# Tuning a minibinder against SepF

The target is the cell division protein SepF from a Thermoplasmatales archaeon, and the binder is an 88-residue miniprotein.

Target sequence: MINMFGRQKKGYIDLEETGVEKKEEAKMYVRIAEVHKYEDLKELIKHVYEGNMLVMDISPVSADSIEVERIINEMKRVASDVNGDIVGIDRNRFMITPAGVKVDRRKLKTY

Starting binder: SLEEELEAAKQPLAKAVRKLVKKLGLPKDVVIEISVRDKNGETWTATPSAEEEPDEEDDEETFAELLEEFAEALDDVSAVFRRIIANQ

In silico complex, binder last:
């Protein structure tokens, strides 16, 4: 079913698999997504390792403090792994910066 | 219409993200994708189509102020997006 001219893992992004490693669009994506359960992180983590910025909204799971703790600890680990950072936007939303980006805490307002 | 509201809300969000990206010193060729996962497990994606604008005055804002602007813009987009999904 997949076209052997290649970029066909899913119907909407298979063009990226043309065999050109330098896609030339040295683009960074900012992905914004809800987290409903810990297992949702599997897809989101891929974006961070690919060099993208991620904003996650944990409101859907916020009443489950054990699940929230698991989610936050995992994303702290991912941010550390890529030498990025994790910043709270508010109580339920977090921004994870990609490799090589650290947030200067002195520029943040104290809340 | 909800689609018109969504398109209008996307522009401030795109601008807020570009300000954050610039403040962080990141590449300016940022692509924004908004993903919302409904309770059936389906992911809905929206991509702002806003053009990049010269915003020289943005250098006056602190990172914290940019995060507040971003959060407000994201709230607006998310609210419209959820209404669209609820009507599906």
């Amino acid at each position: 079913m997949i076209n052997m001219f290649g970029r066909q893992k899913k119907g909407y992004i298979d063009l990226e698999e043309t065999g050109v490693e330098k896609k030339e669009e040295a683009k960074m994506y900012v992905r914004i997504a809800e987290v409903h359960k810990y297992e949702d992180l599997k897809e989101l983590i891929k974006h961070v390792y690919e060099g993208n910025m991620l904003v996650m909204d944990i409101s859907p799971v916020s009443a489950d403090s054990i699940e929230v703790e698991r989610i936050i600890n995992e994303m702290k680990r991912v941010a550390s792994d890529v030498n990025g950072d994790i910043v709270g936007i508010d109580r339920n939303r977090f921004m994870i910066t990609p490799a090589g980006v650290k947030v200067d805490r002195r520029k943040l307002k104290t809340y | 219409s909800l689609e018109e509201e969504l398109e209008a809300a996307k522009q401030p969000l795109a601008k807020a993200v570009r300000k954050l990206v610039k403040k962080l010193g990141l590449p300016k060729d940022v692509v924004i994708e908004i993903s919302v996962r409904d309770k059936n497990g389906e992911t809905w994606t929206a991509t702002p189509s806003a053009e990049e604008e010269p915003d020289e005055e943005d250098d006056e804002e602190t990172f914290a102020e940019l995060l507040e602007e971003f959060a407000e813009a994201l709230d607006d987009v998310s609210a419209v997006f959820r209404r669209i999904i609820a009507n599906q």

The site centers on an exposed strand of SepF, around Tyr29 to Glu34, and the hydrophobic surface beside it. The binder's first strand pairs with that edge through backbone hydrogen bonds, while its two helices cover the neighboring side chains.

All structures and binding changes here are computed from modelled interfaces, not measured. Each round edits the binder's running best and is compared with it.

## Round 1: Asp29 to Asn, Ile34 to Leu

This pair is predicted to boost binding greatly and becomes the running best. Loop residue Asp29 only grazes the target, whereas Asn29 makes a backbone hydrogen bond with target Met28. Leu34, on the pairing strand, lies against target Ile32 as isoleucine does, and binder Arg37 gains a hydrogen bond to the backbone of target Glu34. Better strand pairing may be responsible, but neither edit can be credited alone.

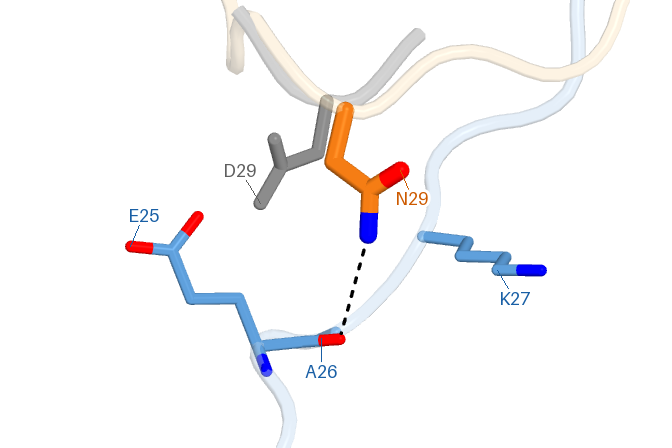
Asp29 to Asn near target Glu25, Ala26 and Lys27, with the old side chain gray, the new one orange and target residues blue. The close-ups each come from a single predicted structure, whose polar contacts are dashed; a bond that most other predictions lack is treated as absent in the text.

## Round 2: Leu24 to Tyr, Leu26 to Phe, Val31 to Leu, Arg37 to Tyr

The variant ranks far worse and is dropped. Tyr24 loses leucine's contact with target Val101, and Tyr37 cannot reproduce arginine's salt bridge to target Asp40. Phe26 reaches target Met53 and Leu31 preserves strand pairing, but the binder shifts, loosening its second helix from target Met95 and Ile32.

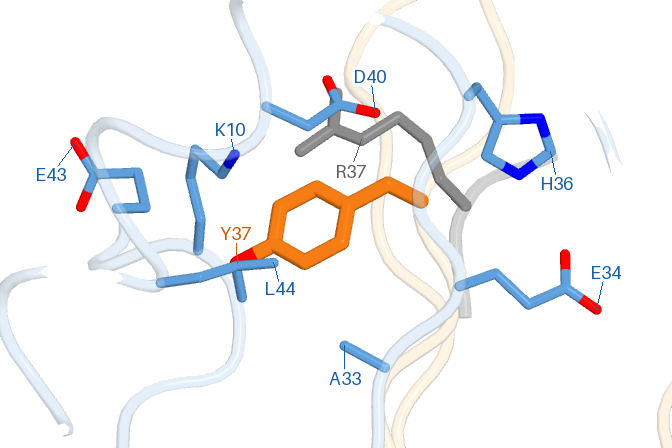
Arg37 to Tyr near target Ala33, His36, Asp40 and Leu44, with the old binder laid onto the new pose.

## Round 3: Glu33 to Lys, Leu34 to Met, Phe70 to Lys, Leu74 to Val

These edits make the design far less likely to bind, by the model, which cannot place it reliably. In the running best, Glu33 pairs with the target strand, while Leu34, Phe70 and Leu74 gather around target Ile32. Putting a charged lysine into that greasy cluster is one plausible cause.

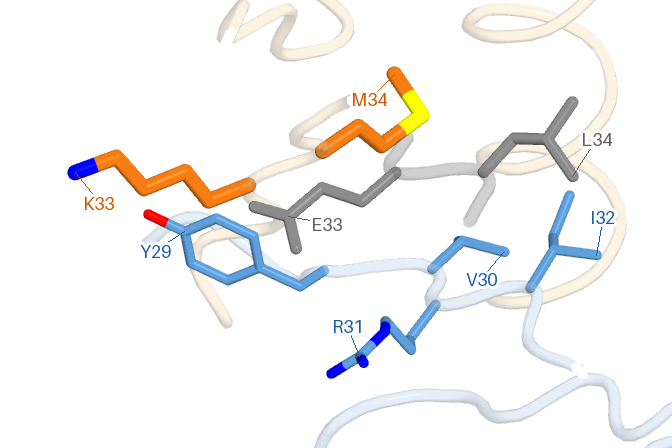
Glu33 to Lys and Leu34 to Met near target Tyr29, Val30, Arg31 and Ile32, with the variant laid onto the earlier pose.

## Round 4: Asn29 to Gln, Glu33 to Met, Leu67 to Asn, Arg82 to Lys

A much weaker binder is expected, so none of these is kept. Gln29 and Met33 retain their backbone hydrogen bonds, and Lys82 retains the salt bridge to target Glu34. The visible loss is on the second helix, where polar Asn67 gives up leucine's hydrophobic contact with target Met95.

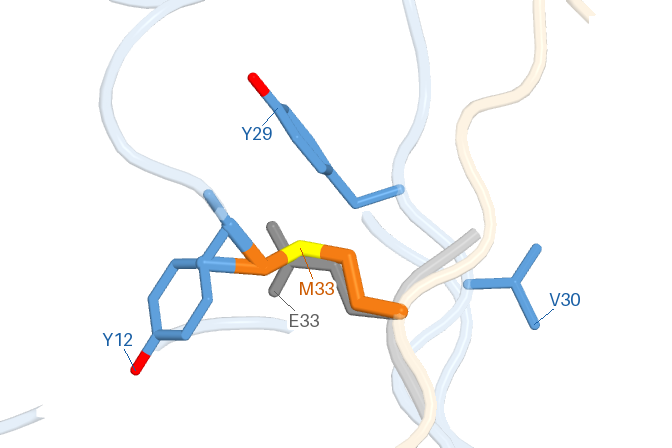
Glu33 to Met near target Tyr12, Tyr29 and Val30, with the old binder laid onto the new pose.

## Round 5: Val30 to Ala, Thr47 to Val

The pair is predicted to diminish binding and is set aside. The binder's loop valine touches target Met28 and Val30, but the shorter alanine reaches only Met28, and binder Asn29 loses its backbone hydrogen bond. Position 47 makes no lasting target contact, so thinner packing at position 30 is the likelier explanation.

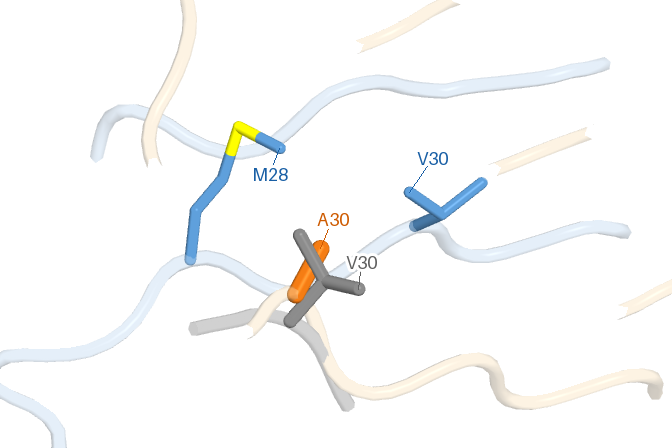
Val30 to Ala beside target Met28 and Val30.

## Round 6: Val21 to Leu, Val30 to Ala, Val31 to Ile, Thr47 to Val

This combination ranks better, and all four edits enter the running best. Ala30 and Val47 repeat the previous round, so the gain points to Leu21, Ile31 or both. On the first helix, Leu21 trades contact with target Met28 for target Val30 and Met53, perhaps filling space that Ala30 leaves. Ile31 keeps valine's contacts with target Lys27 and Tyr29. Binder Asn29 again loses its hydrogen bond.

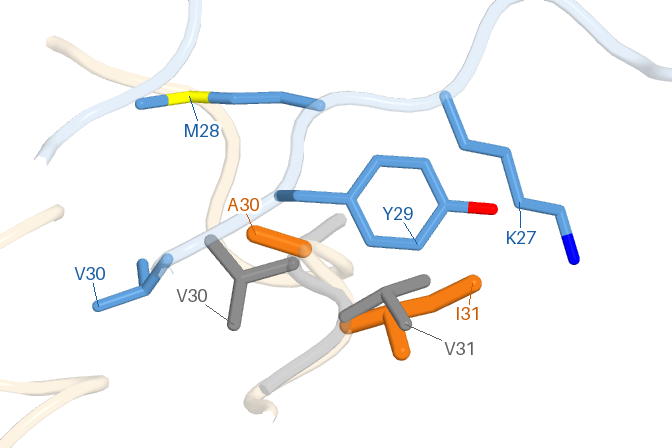
Val31 to Ile and Val30 to Ala beside target Lys27, Met28, Tyr29 and Val30.

## Round 7: Ala30 to Pro, Leu74 to Asn

Predicted binding is essentially unchanged, and the running best stays. Pro30 restores contact with target Val30. Asn74 exchanges leucine's packing against target Ile32 and Arg93 for a hydrogen bond to Arg93. The gains and losses may cancel.

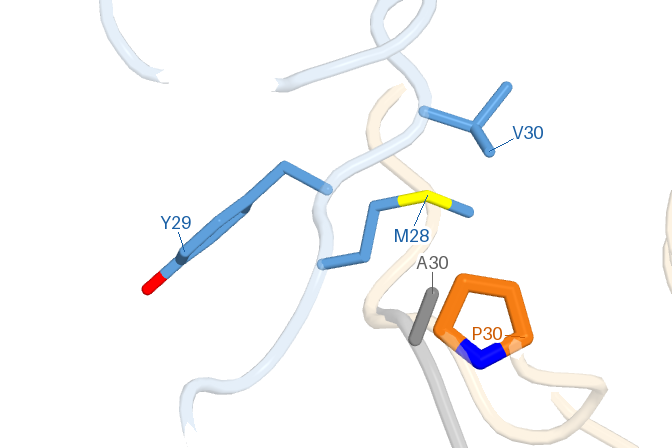
Ala30 to Pro beside target Met28, Tyr29 and Val30.

## Round 8: Pro27 to Ile, Arg37 to Tyr, Val47 to Thr, Phe63 to Met

The model finds this variant much less likely to bind, and it is discarded. The pose moves, with Ile27 losing proline's contact with target Met28 and Met63 losing phenylalanine's hold on target Met95 and Val103. Tyr37 makes a backbone hydrogen bond with target Ile32 but forfeits the bridge to Asp40. Position 47 stays clear of the target.

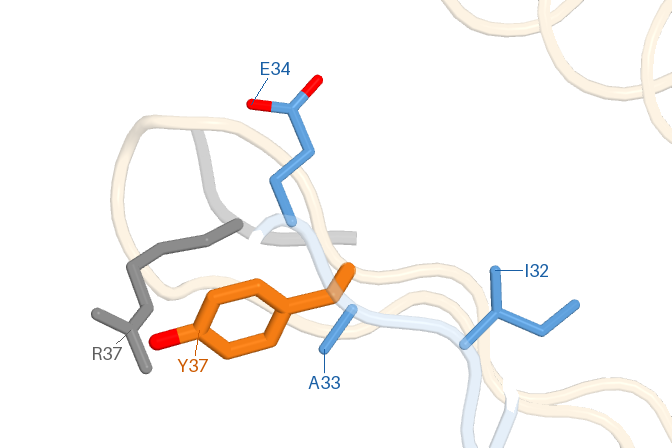
Arg37 to Tyr near target Ile32, Ala33 and Glu34, with the old binder laid onto the new pose.

## Round 9: Arg37 to Tyr, Leu74 to Gly

Together these rank far worse, with no dependable pose, and are not kept. Tyrosine removes the charge that pairs with target Asp40. Glycine removes the side chain covering target Ile32 and Arg93, and may also destabilize the binder's second helix.

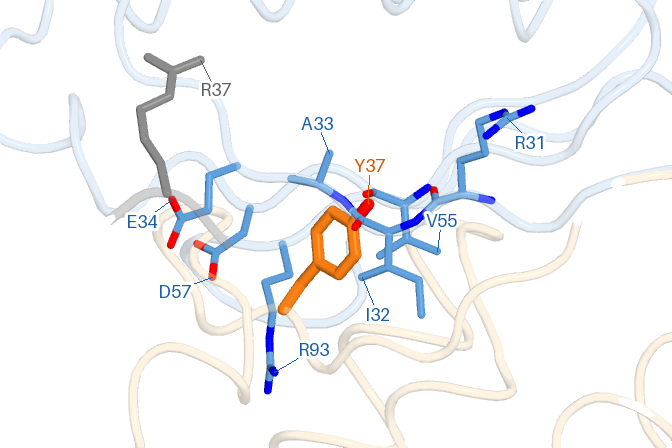
Arg37 to Tyr near target Ile32, Ala33 and Glu34, with the variant laid onto the earlier pose.

## Round 10: Leu26 to Lys, Ile31 to Lys

The two lysines are predicted to diminish binding sharply and are dropped. Loop residue Leu26 rests on target Met28 and Pro98. Lys26 leaves Pro98, touching target Val101 and hydrogen bonding to the backbone of Ala99, which may be poor compensation for placing a charge on a nonpolar patch. Lys31 keeps the strand pairing but loses contact with target Lys27.

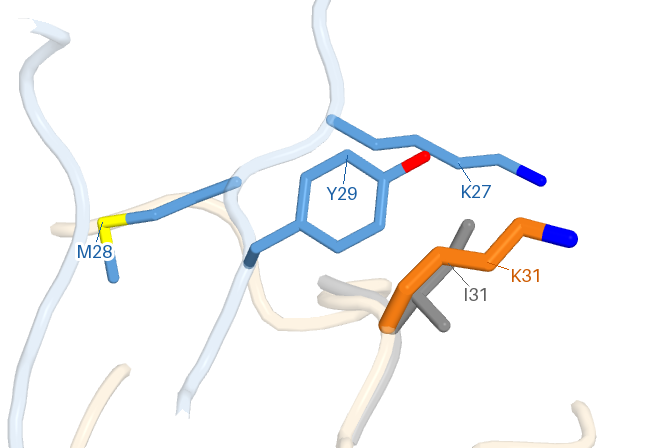
Ile31 to Lys beside target Lys27, Met28 and Tyr29.

## Round 11: Leu21 to Tyr, Asp75 to Tyr

This design is expected to be a far weaker binder and is not carried forward. No trustworthy pose emerges. Tyrosine may be too bulky for Leu21's place against target Val30 and Met53, and at position 75 it cannot form aspartate's salt bridge to target Arg93.

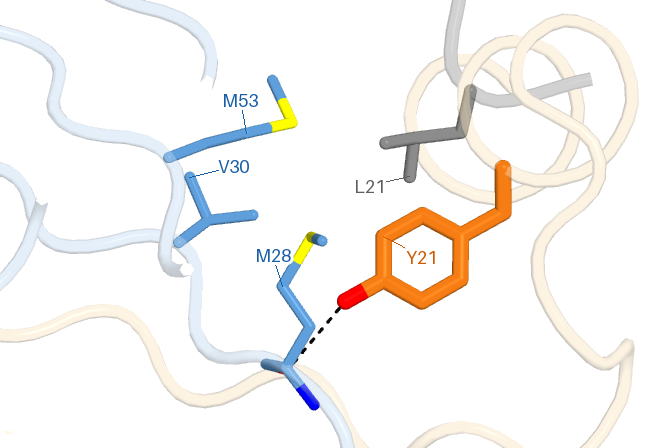
Leu21 to Tyr near target Met28, Val30 and Met53.

## Round 12: Arg37 to Thr, Leu74 to Trp

The result ranks far below the running best. Trp74 keeps leucine's partners and spreads onto target Val55, Met56 and Asp57, but the binder shifts. Thr37 stays by target His36 while losing the Asp40 salt bridge. A broader footprint does not guarantee a better predicted fit.

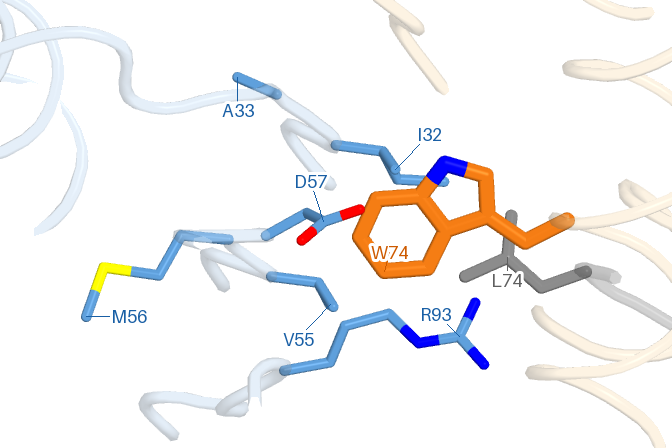
Leu74 to Trp near target Ile32, Val55, Met56, Asp57 and Arg93.

## Round 13: Ile31 to Lys, Ala64 to Leu

The variant is about as likely to bind, by the model, so the running best stands. Lys31 preserves the backbone hydrogen bonds and contact with target Tyr29. Ala64 only brushes the target, and Leu64 makes no stable contact. Since Lys31 is tolerated here, Lys26 becomes the main suspect in round 10.

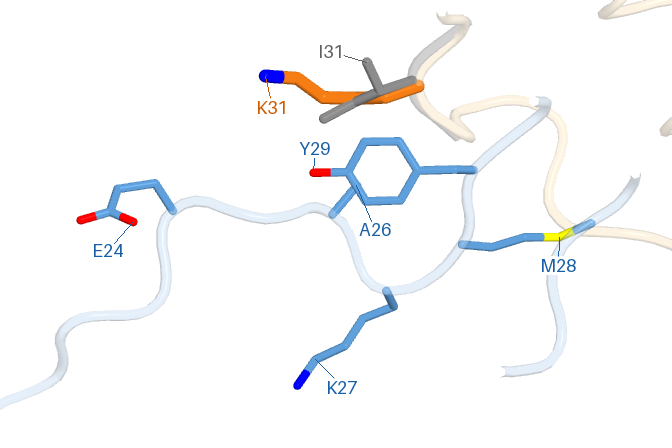
Ile31 to Lys near target Ala26, Lys27, Met28 and Tyr29.

## Round 14: Glu3 to Leu, Glu42 to Lys

Predicted binding holds level, and neither edit is adopted. These positions, on the binder's first helix and second strand, make no persistent target contact before or after, which probably explains the tolerance.

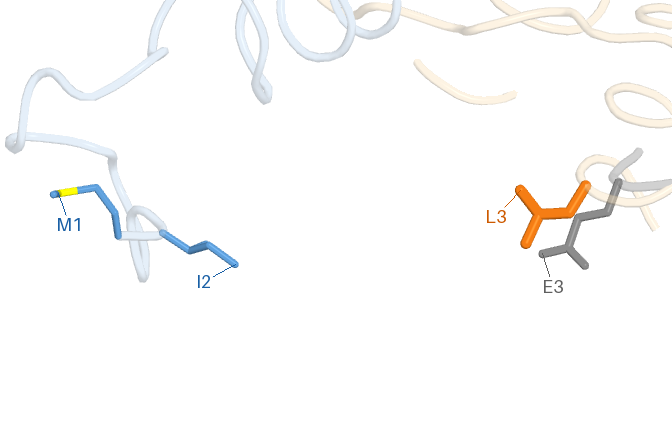
Glu3 to Leu, shown with target Met1 and Ile2.

## Round 15: Ile31 to Tyr, Leu34 to Trp

A much weaker binder is expected, and the running best remains. Tyr31 keeps the same target contacts as the tolerated lysine, and Trp34 still meets target Ile32. Binder Arg37, however, loses its hydrogen bond to the backbone of target Glu34. Added bulk may disturb the strand, though the contacts explain little of so large a drop.

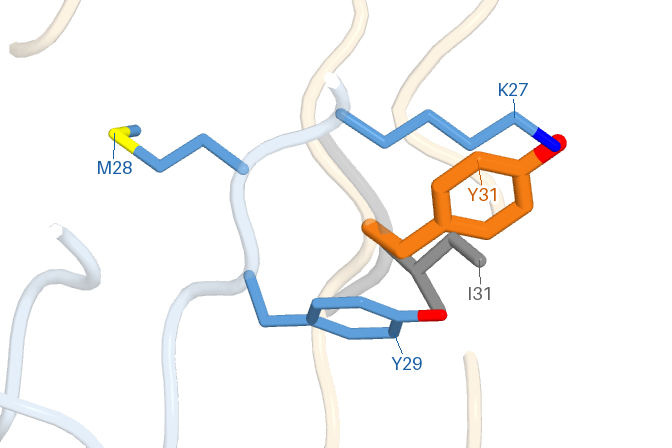
Ile31 to Tyr beside target Lys27, Met28 and Tyr29.

## Round 16: Glu7 to Arg, Leu24 to Gly, Ile31 to Lys, Asp75 to Glu

This set ranks far worse, yields no reliable pose and is discarded. Glu7 has no regular target partner, and Lys31 is tolerated in round 13. Suspicion falls on Gly24, which removes the side chain touching target Val101 and may weaken the first helix, or on Glu75, whose extra length could upset the bridge to target Arg93.

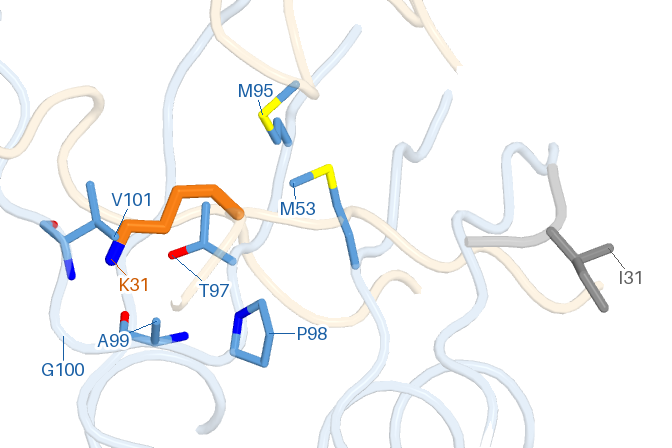
Ile31 to Lys with target Met53, Met95, Pro98 and Val101 drawn, the variant laid onto the earlier pose.

## Round 17: Glu3 to Val, Leu21 to Trp

The edits are predicted to diminish binding greatly and are not kept. Val3 merely skims target Phe5. Trp21 loses leucine's contacts with target Val30 and Met53, and the binder moves, pulling its Val17 and Ala30 off the target. As with tyrosine, the ring seems too large for this spot.

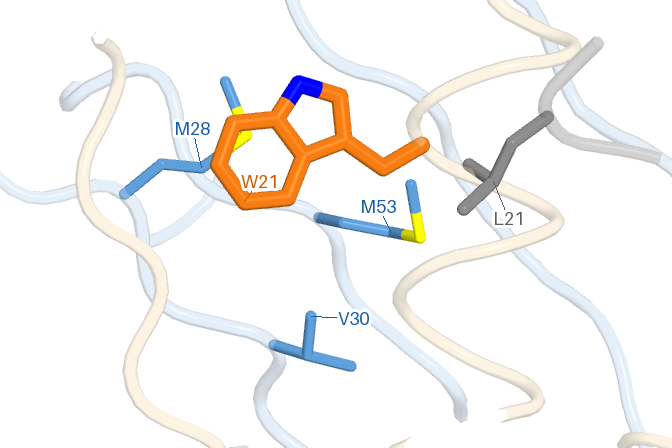
Leu21 to Trp near target Met28, Val30 and Met53.

## Round 18: Glu7 to Ala, Lys10 to Arg, Ala64 to Val, Leu67 to Tyr

The design is less likely to bind, by the model, and is set aside. Positions 7 and 10 remain off the interface. Val64 gains packing against target Leu108, and Tyr67 extends from target Met95 to Val87 and Ile89. These added contacts do not explain the decline.

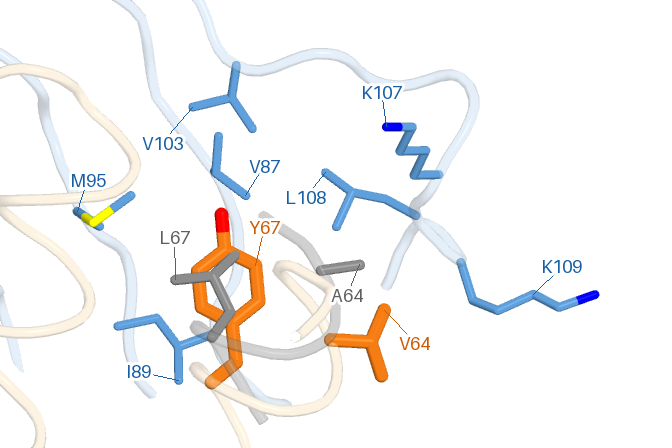
Leu67 to Tyr and Ala64 to Val near target Val87, Ile89, Met95 and Leu108.

## The final design

The overall best comes from round 6. It carries Leu21, Asn29, Ala30, Ile31, Leu34 and Val47, ranks far better than the start and has a confidently predicted interface.

Final binder: SLEEELEAAKQPLAKAVRKLLKKLGLPKNAIIELSVRDKNGETWTAVPSAEEEPDEEDDEETFAELLEEFAEALDDVSAVFRRIIANQ

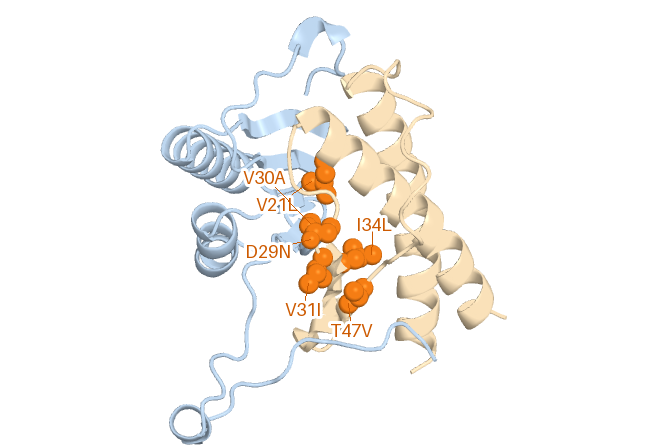
The whole final complex, with the target pale blue, the binder pale orange and side chains that differ from the start as orange spheres.

## What this target wants

The predictions favor a binder that extends SepF's sheet, with binder positions 31, 33 and 35 pairing with the backbone of target Met28, Val30 and Ile32. Position 31 accepts either a branched side chain or lysine.

Around that strand, they favor moderately sized hydrophobic side chains. Binder Leu21 fits against target Val30 and Met53, Leu24 and Leu26 cover target Val101 and Pro98, and Leu34 meets target Ile32. On the second helix, Phe63, Leu67, Phe70 and Leu74 cover the surface from target Val103 and Met95 to Ile32, although asparagine at 74 is tolerated alongside Pro30.

At the rim, the favored design pairs binder Arg37 with target Asp40, Asp75 with Arg93, Arg82 with Glu34, and Glu33 with Arg31. Every variant lacking Arg37 ranks far worse, though each carries other edits too.

With the same caveat, the predictions argue against large aromatics at binder positions 21, 34 and 74, glycine at helical contacts, and polar or charged side chains at 26, 67 and 70.